The target is an acyl carrier protein from Lentzea.

Target sequence: MTTVPPPASDTVLAAVSESLLELLGLTELHPETELVDSGVLSSLAMVGLIAKLERRFDIRIGKDDLELTNFRTPLAITRLVSAKTAATSAG

Starting nanobody, numbered sequentially rather than by an antibody scheme: QVQLVESGGGLVQAGGSLRLSCAASGFTGNIISSAWYRQAPGKEREWVAAINKSGSSTRYADSVKGRFTISRDNAKNTVYLQMNSLKPEDTAVYYCNVLELTPSGYLRGYWGQGTQVTVSA

All structures and binding outcomes here were computed, and none was measured in an experiment.

Trial 1 made the edit L99H in CDR3, and it underperformed the starting design in silico. The leucine had packed against A14 and S17 on a target helix, whereas the histidine variant had no reliable pose. A polar ring may fit this small patch less well than an aliphatic side chain. The starting design remained the template.

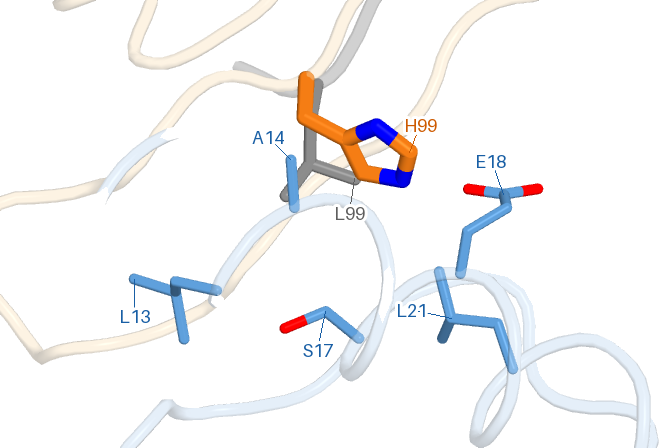
L99H overlaid on the template's pose near target A14 and S17, with the old side chain gray, the new one orange and target residues blue. The close-ups each come from a single predicted structure, whose polar contacts are dashed; the discussion ignores those that don't recur across predictions.

Trial 2 combined Y106W and G109L in CDR3 for a predicted gain. W106 lay against target loop residues E28, L29 and H30, as the tyrosine had, but with a broader ring. L109 packed against target E18 and L21, which glycine had only grazed, and binder Y37 gained a hydrogen bond to E18. Added nonpolar surface probably helped, though neither edit was tested alone. This variant became the template.

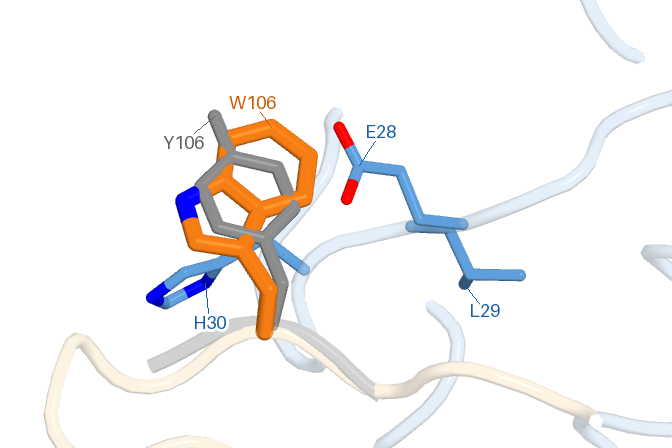
Y106W beside target E28, L29 and H30.

Trial 3 tried S33T in CDR1, S57N in CDR2 and L109I in CDR3, which together underperformed in silico. T33 packed against target D10, T11 and A14, N57 kept the serine's hydrogen bond to T11 and added one to D10, and I109 retained the leucine's partners. Binder R45 gained salt bridges to target E18 and E22. However, binder Y37 lost its bond to E18 and L99 left S17, which may have outweighed the additions.

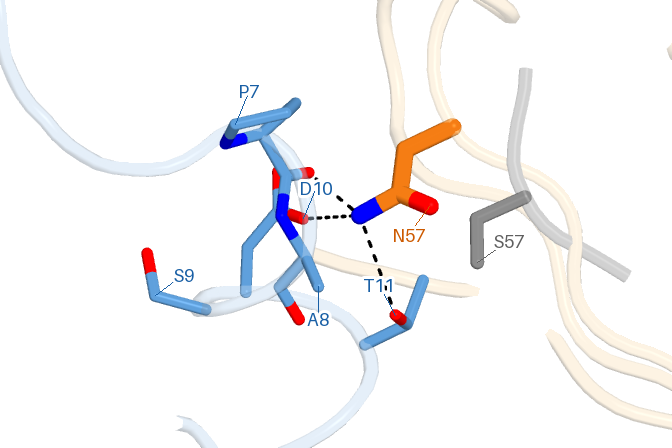
S57N beside target residues P7 through T11.

In trial 4, S57D in CDR2 and R108E in CDR3 brought a large predicted loss, with no dependable pose. S57 had hydrogen-bonded to target T11, and R108 had formed a salt bridge with target E28. Both edits added negative charge facing an acidic surface, so repulsion is a plausible cause.

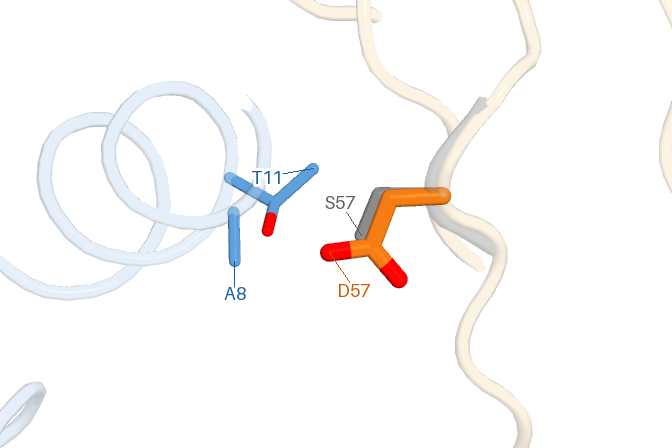
S57D overlaid on the template's pose near target A8 and T11.

Trial 5 paired S33A in CDR1 with R59K in CDR2 and underperformed badly in silico. The binder could not be placed with confidence. S33 had only brushed target D10 and A14, while R59 had rested against target F57. Lysine keeps the charge but lacks arginine's flat guanidinium group, which may matter beside an aromatic ring, although the two edits were not separated.

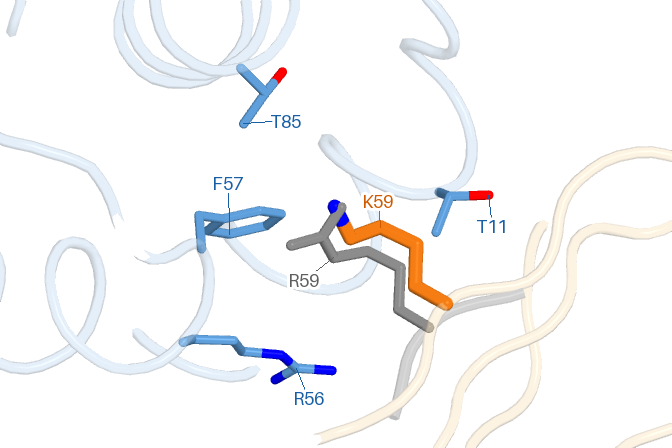
R59K with target T11, R56, F57 and T85.

Trial 6 changed only R108I in CDR3, and the predicted loss was large. Isoleucine cannot form the salt bridge to target E28, and no reliable pose remained. This suggests that the template leaned heavily on that charge pair.

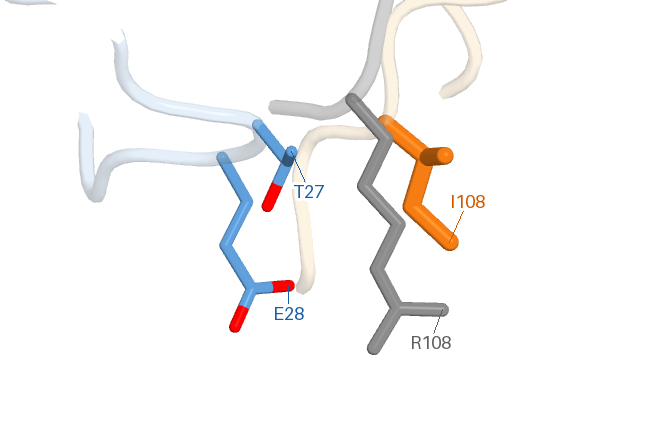
R108I overlaid on the template's pose near target T27 and E28.

Trial 7 introduced L99D, W106R and L109Q in CDR3 and greatly underperformed in silico. The original side chains had covered target A14 and S17, the E28 to H30 loop, and E18 and L21, respectively. Making all three charged or polar probably removed too much nonpolar packing, and the pose became uncertain.

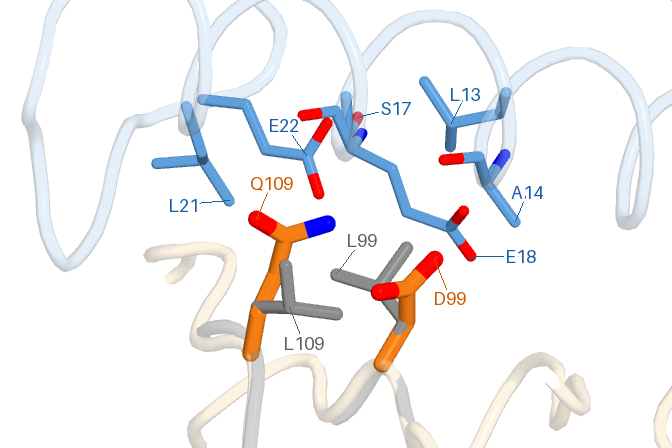
L109Q and L99D overlaid on the template's pose near target A14, S17, E18 and L21.

For trial 8, the CDR3 edits L99D and R108L gave a large predicted loss and no trustworthy pose. Aspartate put a charge where leucine had packed on target A14 and S17, and L108 could not pair with target E28. Given trial 6, removing the arginine may have been enough by itself.

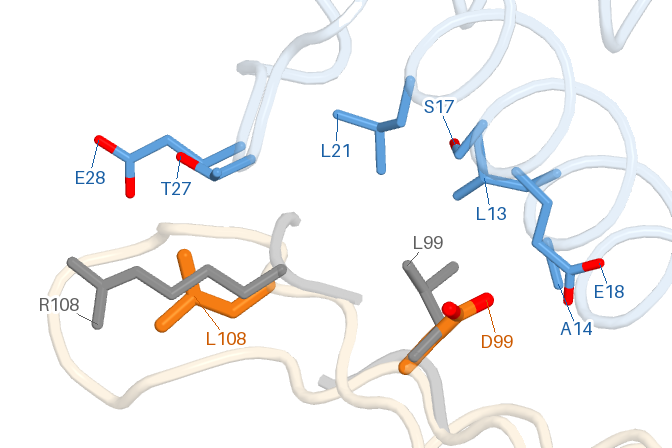
L99D and R108L overlaid on the template's pose near target A14, S17 and E28.

Trial 9 combined S57N in CDR2 with G105D and R108Y in CDR3, and a large predicted loss followed. No pose was well defined. N57 had been compatible with a pose in trial 3, so suspicion falls on the removed salt bridge to target E28 and on the acid replacing a glycine that had skimmed target H30 and P31.

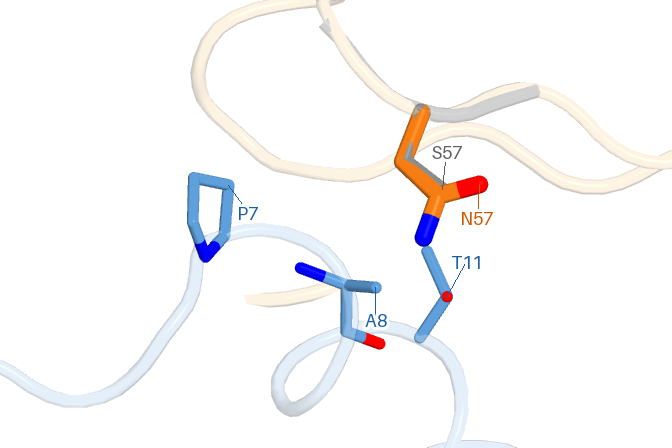
S57N overlaid on the template's pose near target P7, A8 and T11.

Trial 10 made W106R and L109Q in CDR3, which underperformed by a wide margin in silico. Even with binder L99 intact, the pose was unreliable. Nonpolar cover of the target's E28 to H30 loop, of its L21, or of both therefore appeared important.

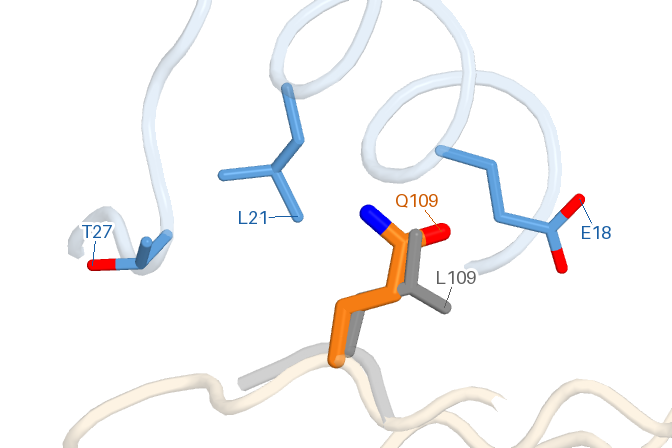
L109Q overlaid on the template's pose near target E18, L21 and T27.

Trial 11 placed A35D in CDR1 and A50R in CDR2, at a large predicted loss. Both alanines had sat just within reach of target R56, and A35 was also near target E18. The replacements may have crowded this space and brought like charges together, D35 with E18 and R50 with R56, but there was no firm pose to confirm it.

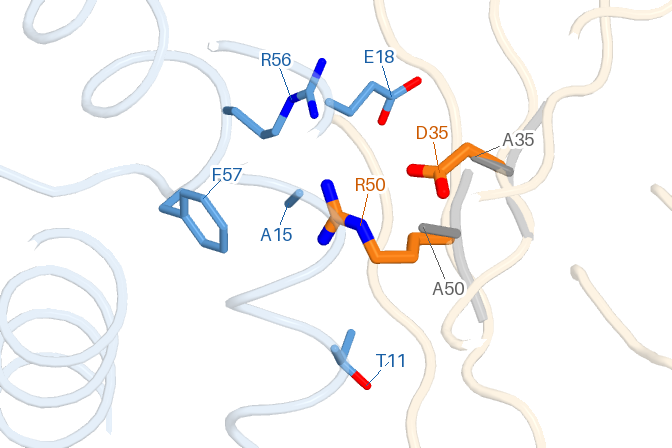
A50R and A35D with target T11, E18, R56 and F57.

Trial 12 made the single CDR2 edit S56W, which strongly outperformed the template in silico. Neither serine nor tryptophan held a steady contact with the target, so direct contacts do not explain the result. Elsewhere, binder I32 gained packing on target A14, and binder Y37 and R45 on target E22. Y37 lost a hydrogen bond to target R56, L99 left S17 and L109 left E18. The binder may have settled slightly differently, and this variant became the template.

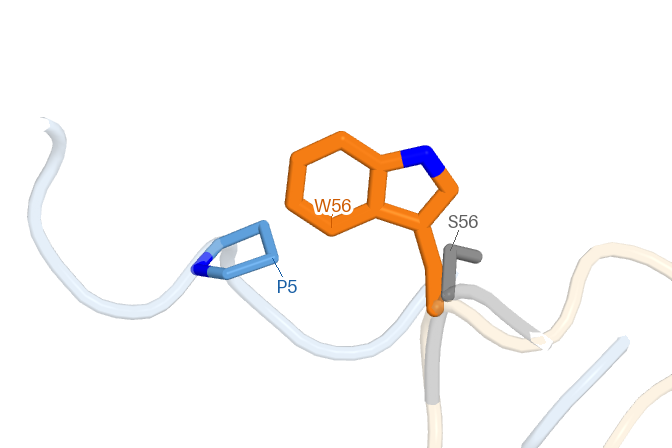
S56W near target P5, with the old binder overlaid on the new pose.

Trial 13 brought together I32A in CDR1, R59F in CDR2 and L107Y in CDR3, yielding a predicted gain. A32 largely gave up the isoleucine's contact with target A14. Y107 reached target L13, A14 and S17 while keeping the packing on P31 and the backbone hydrogen bond to L29. F59 spread across target T11, R56 and F57, where arginine had packed only on F57, and binder Y37 regained its bond to R56. The aromatic rings plausibly filled these patches better, though no edit was isolated. All three entered the template.

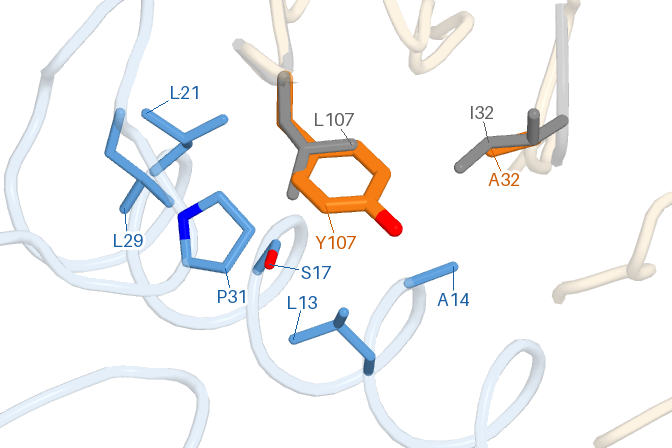
L107Y and I32A with target L13, A14, S17, L29 and P31.

With S57E and F59I in CDR2 and R108K in CDR3, trial 14 underperformed in silico. E57 gained a hydrogen bond to target T11, but I59 only grazed target R56, giving up the phenylalanine's broad contact. K108 touched target E28 without a salt bridge, and binder Y37 lost its bond to R56. Any of these losses could have contributed.

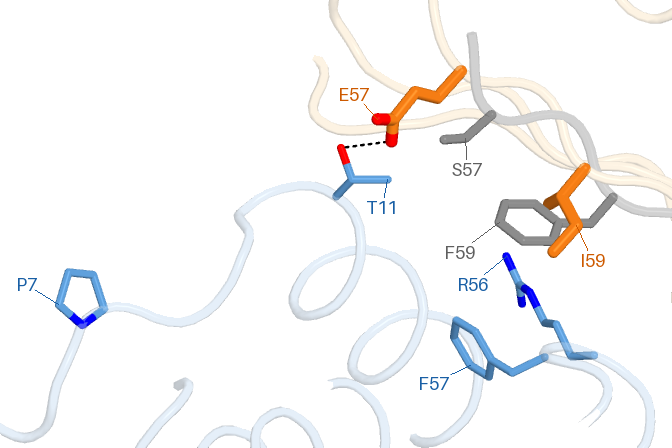
F59I and S57E with target P7, T11, R56 and F57.

Trial 15 tested N97F, L99D and L109Y in CDR3, and the result was a large predicted loss without a credible pose. F97 could not replace the asparagine's hydrogen bond to target E18, and D99 put an acid where leucine had packed on that same glutamate. Tyrosine may also have been too bulky for the leucine's place against target L21 and E22.

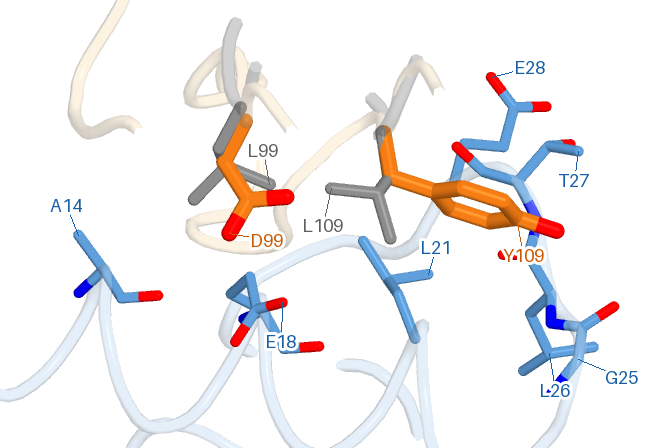
L109Y and L99D overlaid on the template's pose near target A14, E18, L21 and T27.

Trial 16, Y107M in CDR3, came out level with the template in silico. Methionine kept the packing on target L13, S17 and P31 and the backbone bond to L29, though it no longer reached A14. The site seemed to need a long, largely nonpolar side chain more than a ring. The template retained Y107.

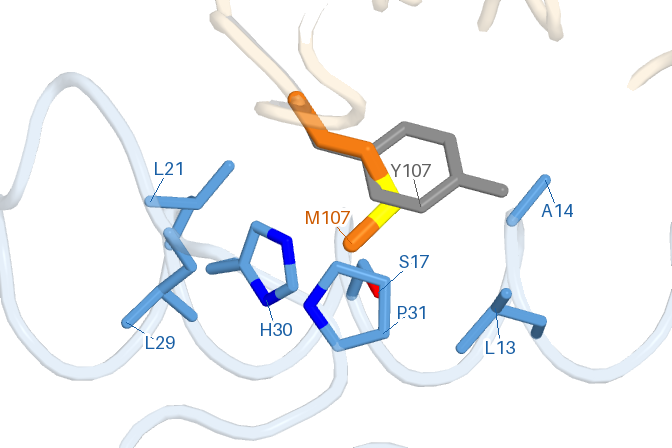
Y107M with target L13, A14, S17, L29 and P31.

Trial 17 made N97H, R108Y and L109G in CDR3 and showed a predicted loss. H97 kept the hydrogen bond to target E18 and added packing on E18, L21 and E22. G109 preserved the backbone bond to target T27 but shed the leucine's packing, while Y108 lay against target E28 with no salt bridge. The pose survived without R108 here, but the added packing apparently did not offset what was removed.

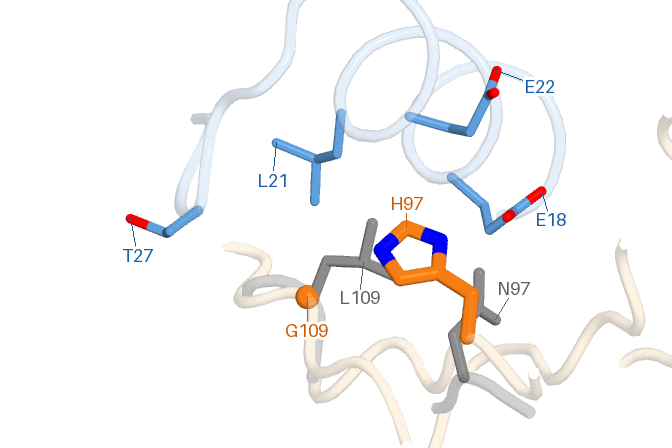
L109G and N97H with target E18, L21, E22 and T27.

The best design was the template from trial 13, carrying I32A, S56W, R59F, Y106W, L107Y and G109L. It far outperformed the starting design in silico, with a confidently predicted interface.

Final sequence: QVQLVESGGGLVQAGGSLRLSCAASGFTGNIASSAWYRQAPGKEREWVAAINKSGWSTFYADSVKGRFTISRDNAKNTVYLQMNSLKPEDTAVYYCNVLELTPSGWYRLYWGQGTQVTVSA

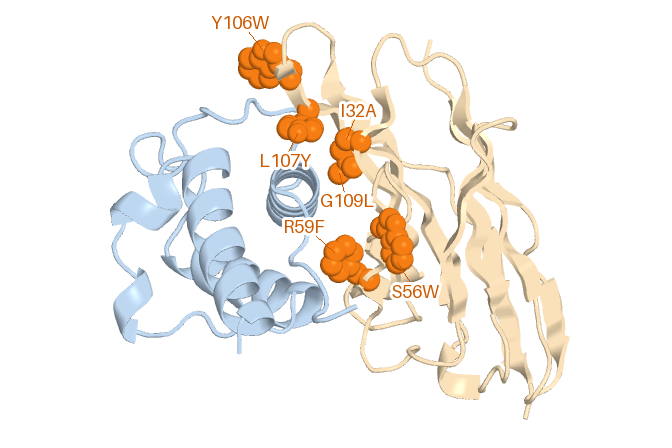
The final complex, with the target pale blue, the binder pale orange and side chains that differ from the start as orange spheres.

Against this target, the predictions favor a largely nonpolar CDR3 covering the L13 to E22 helix and the following loop. That means leucine at binder positions 99 and 109, tryptophan at 106, and tyrosine or methionine at 107, with backbone hydrogen bonds from 107 and 109 to target L29 and T27. The target's acids are best met by binder R108 at E28, framework R45 at E22, and hydrogen-bond donors Y37 and N97 at E18. On the target's T11, R56 and F57 patch, the predictions favor binder F59, supported by W47 and N52. They also favor binder W56, for reasons that remain unclear. They disfavor replacing R108, putting polar or charged side chains at 99, 106 or 109, and adding acids near the target's glutamates or large charged residues around binder 35 and 50, although much of that evidence came from combined edits.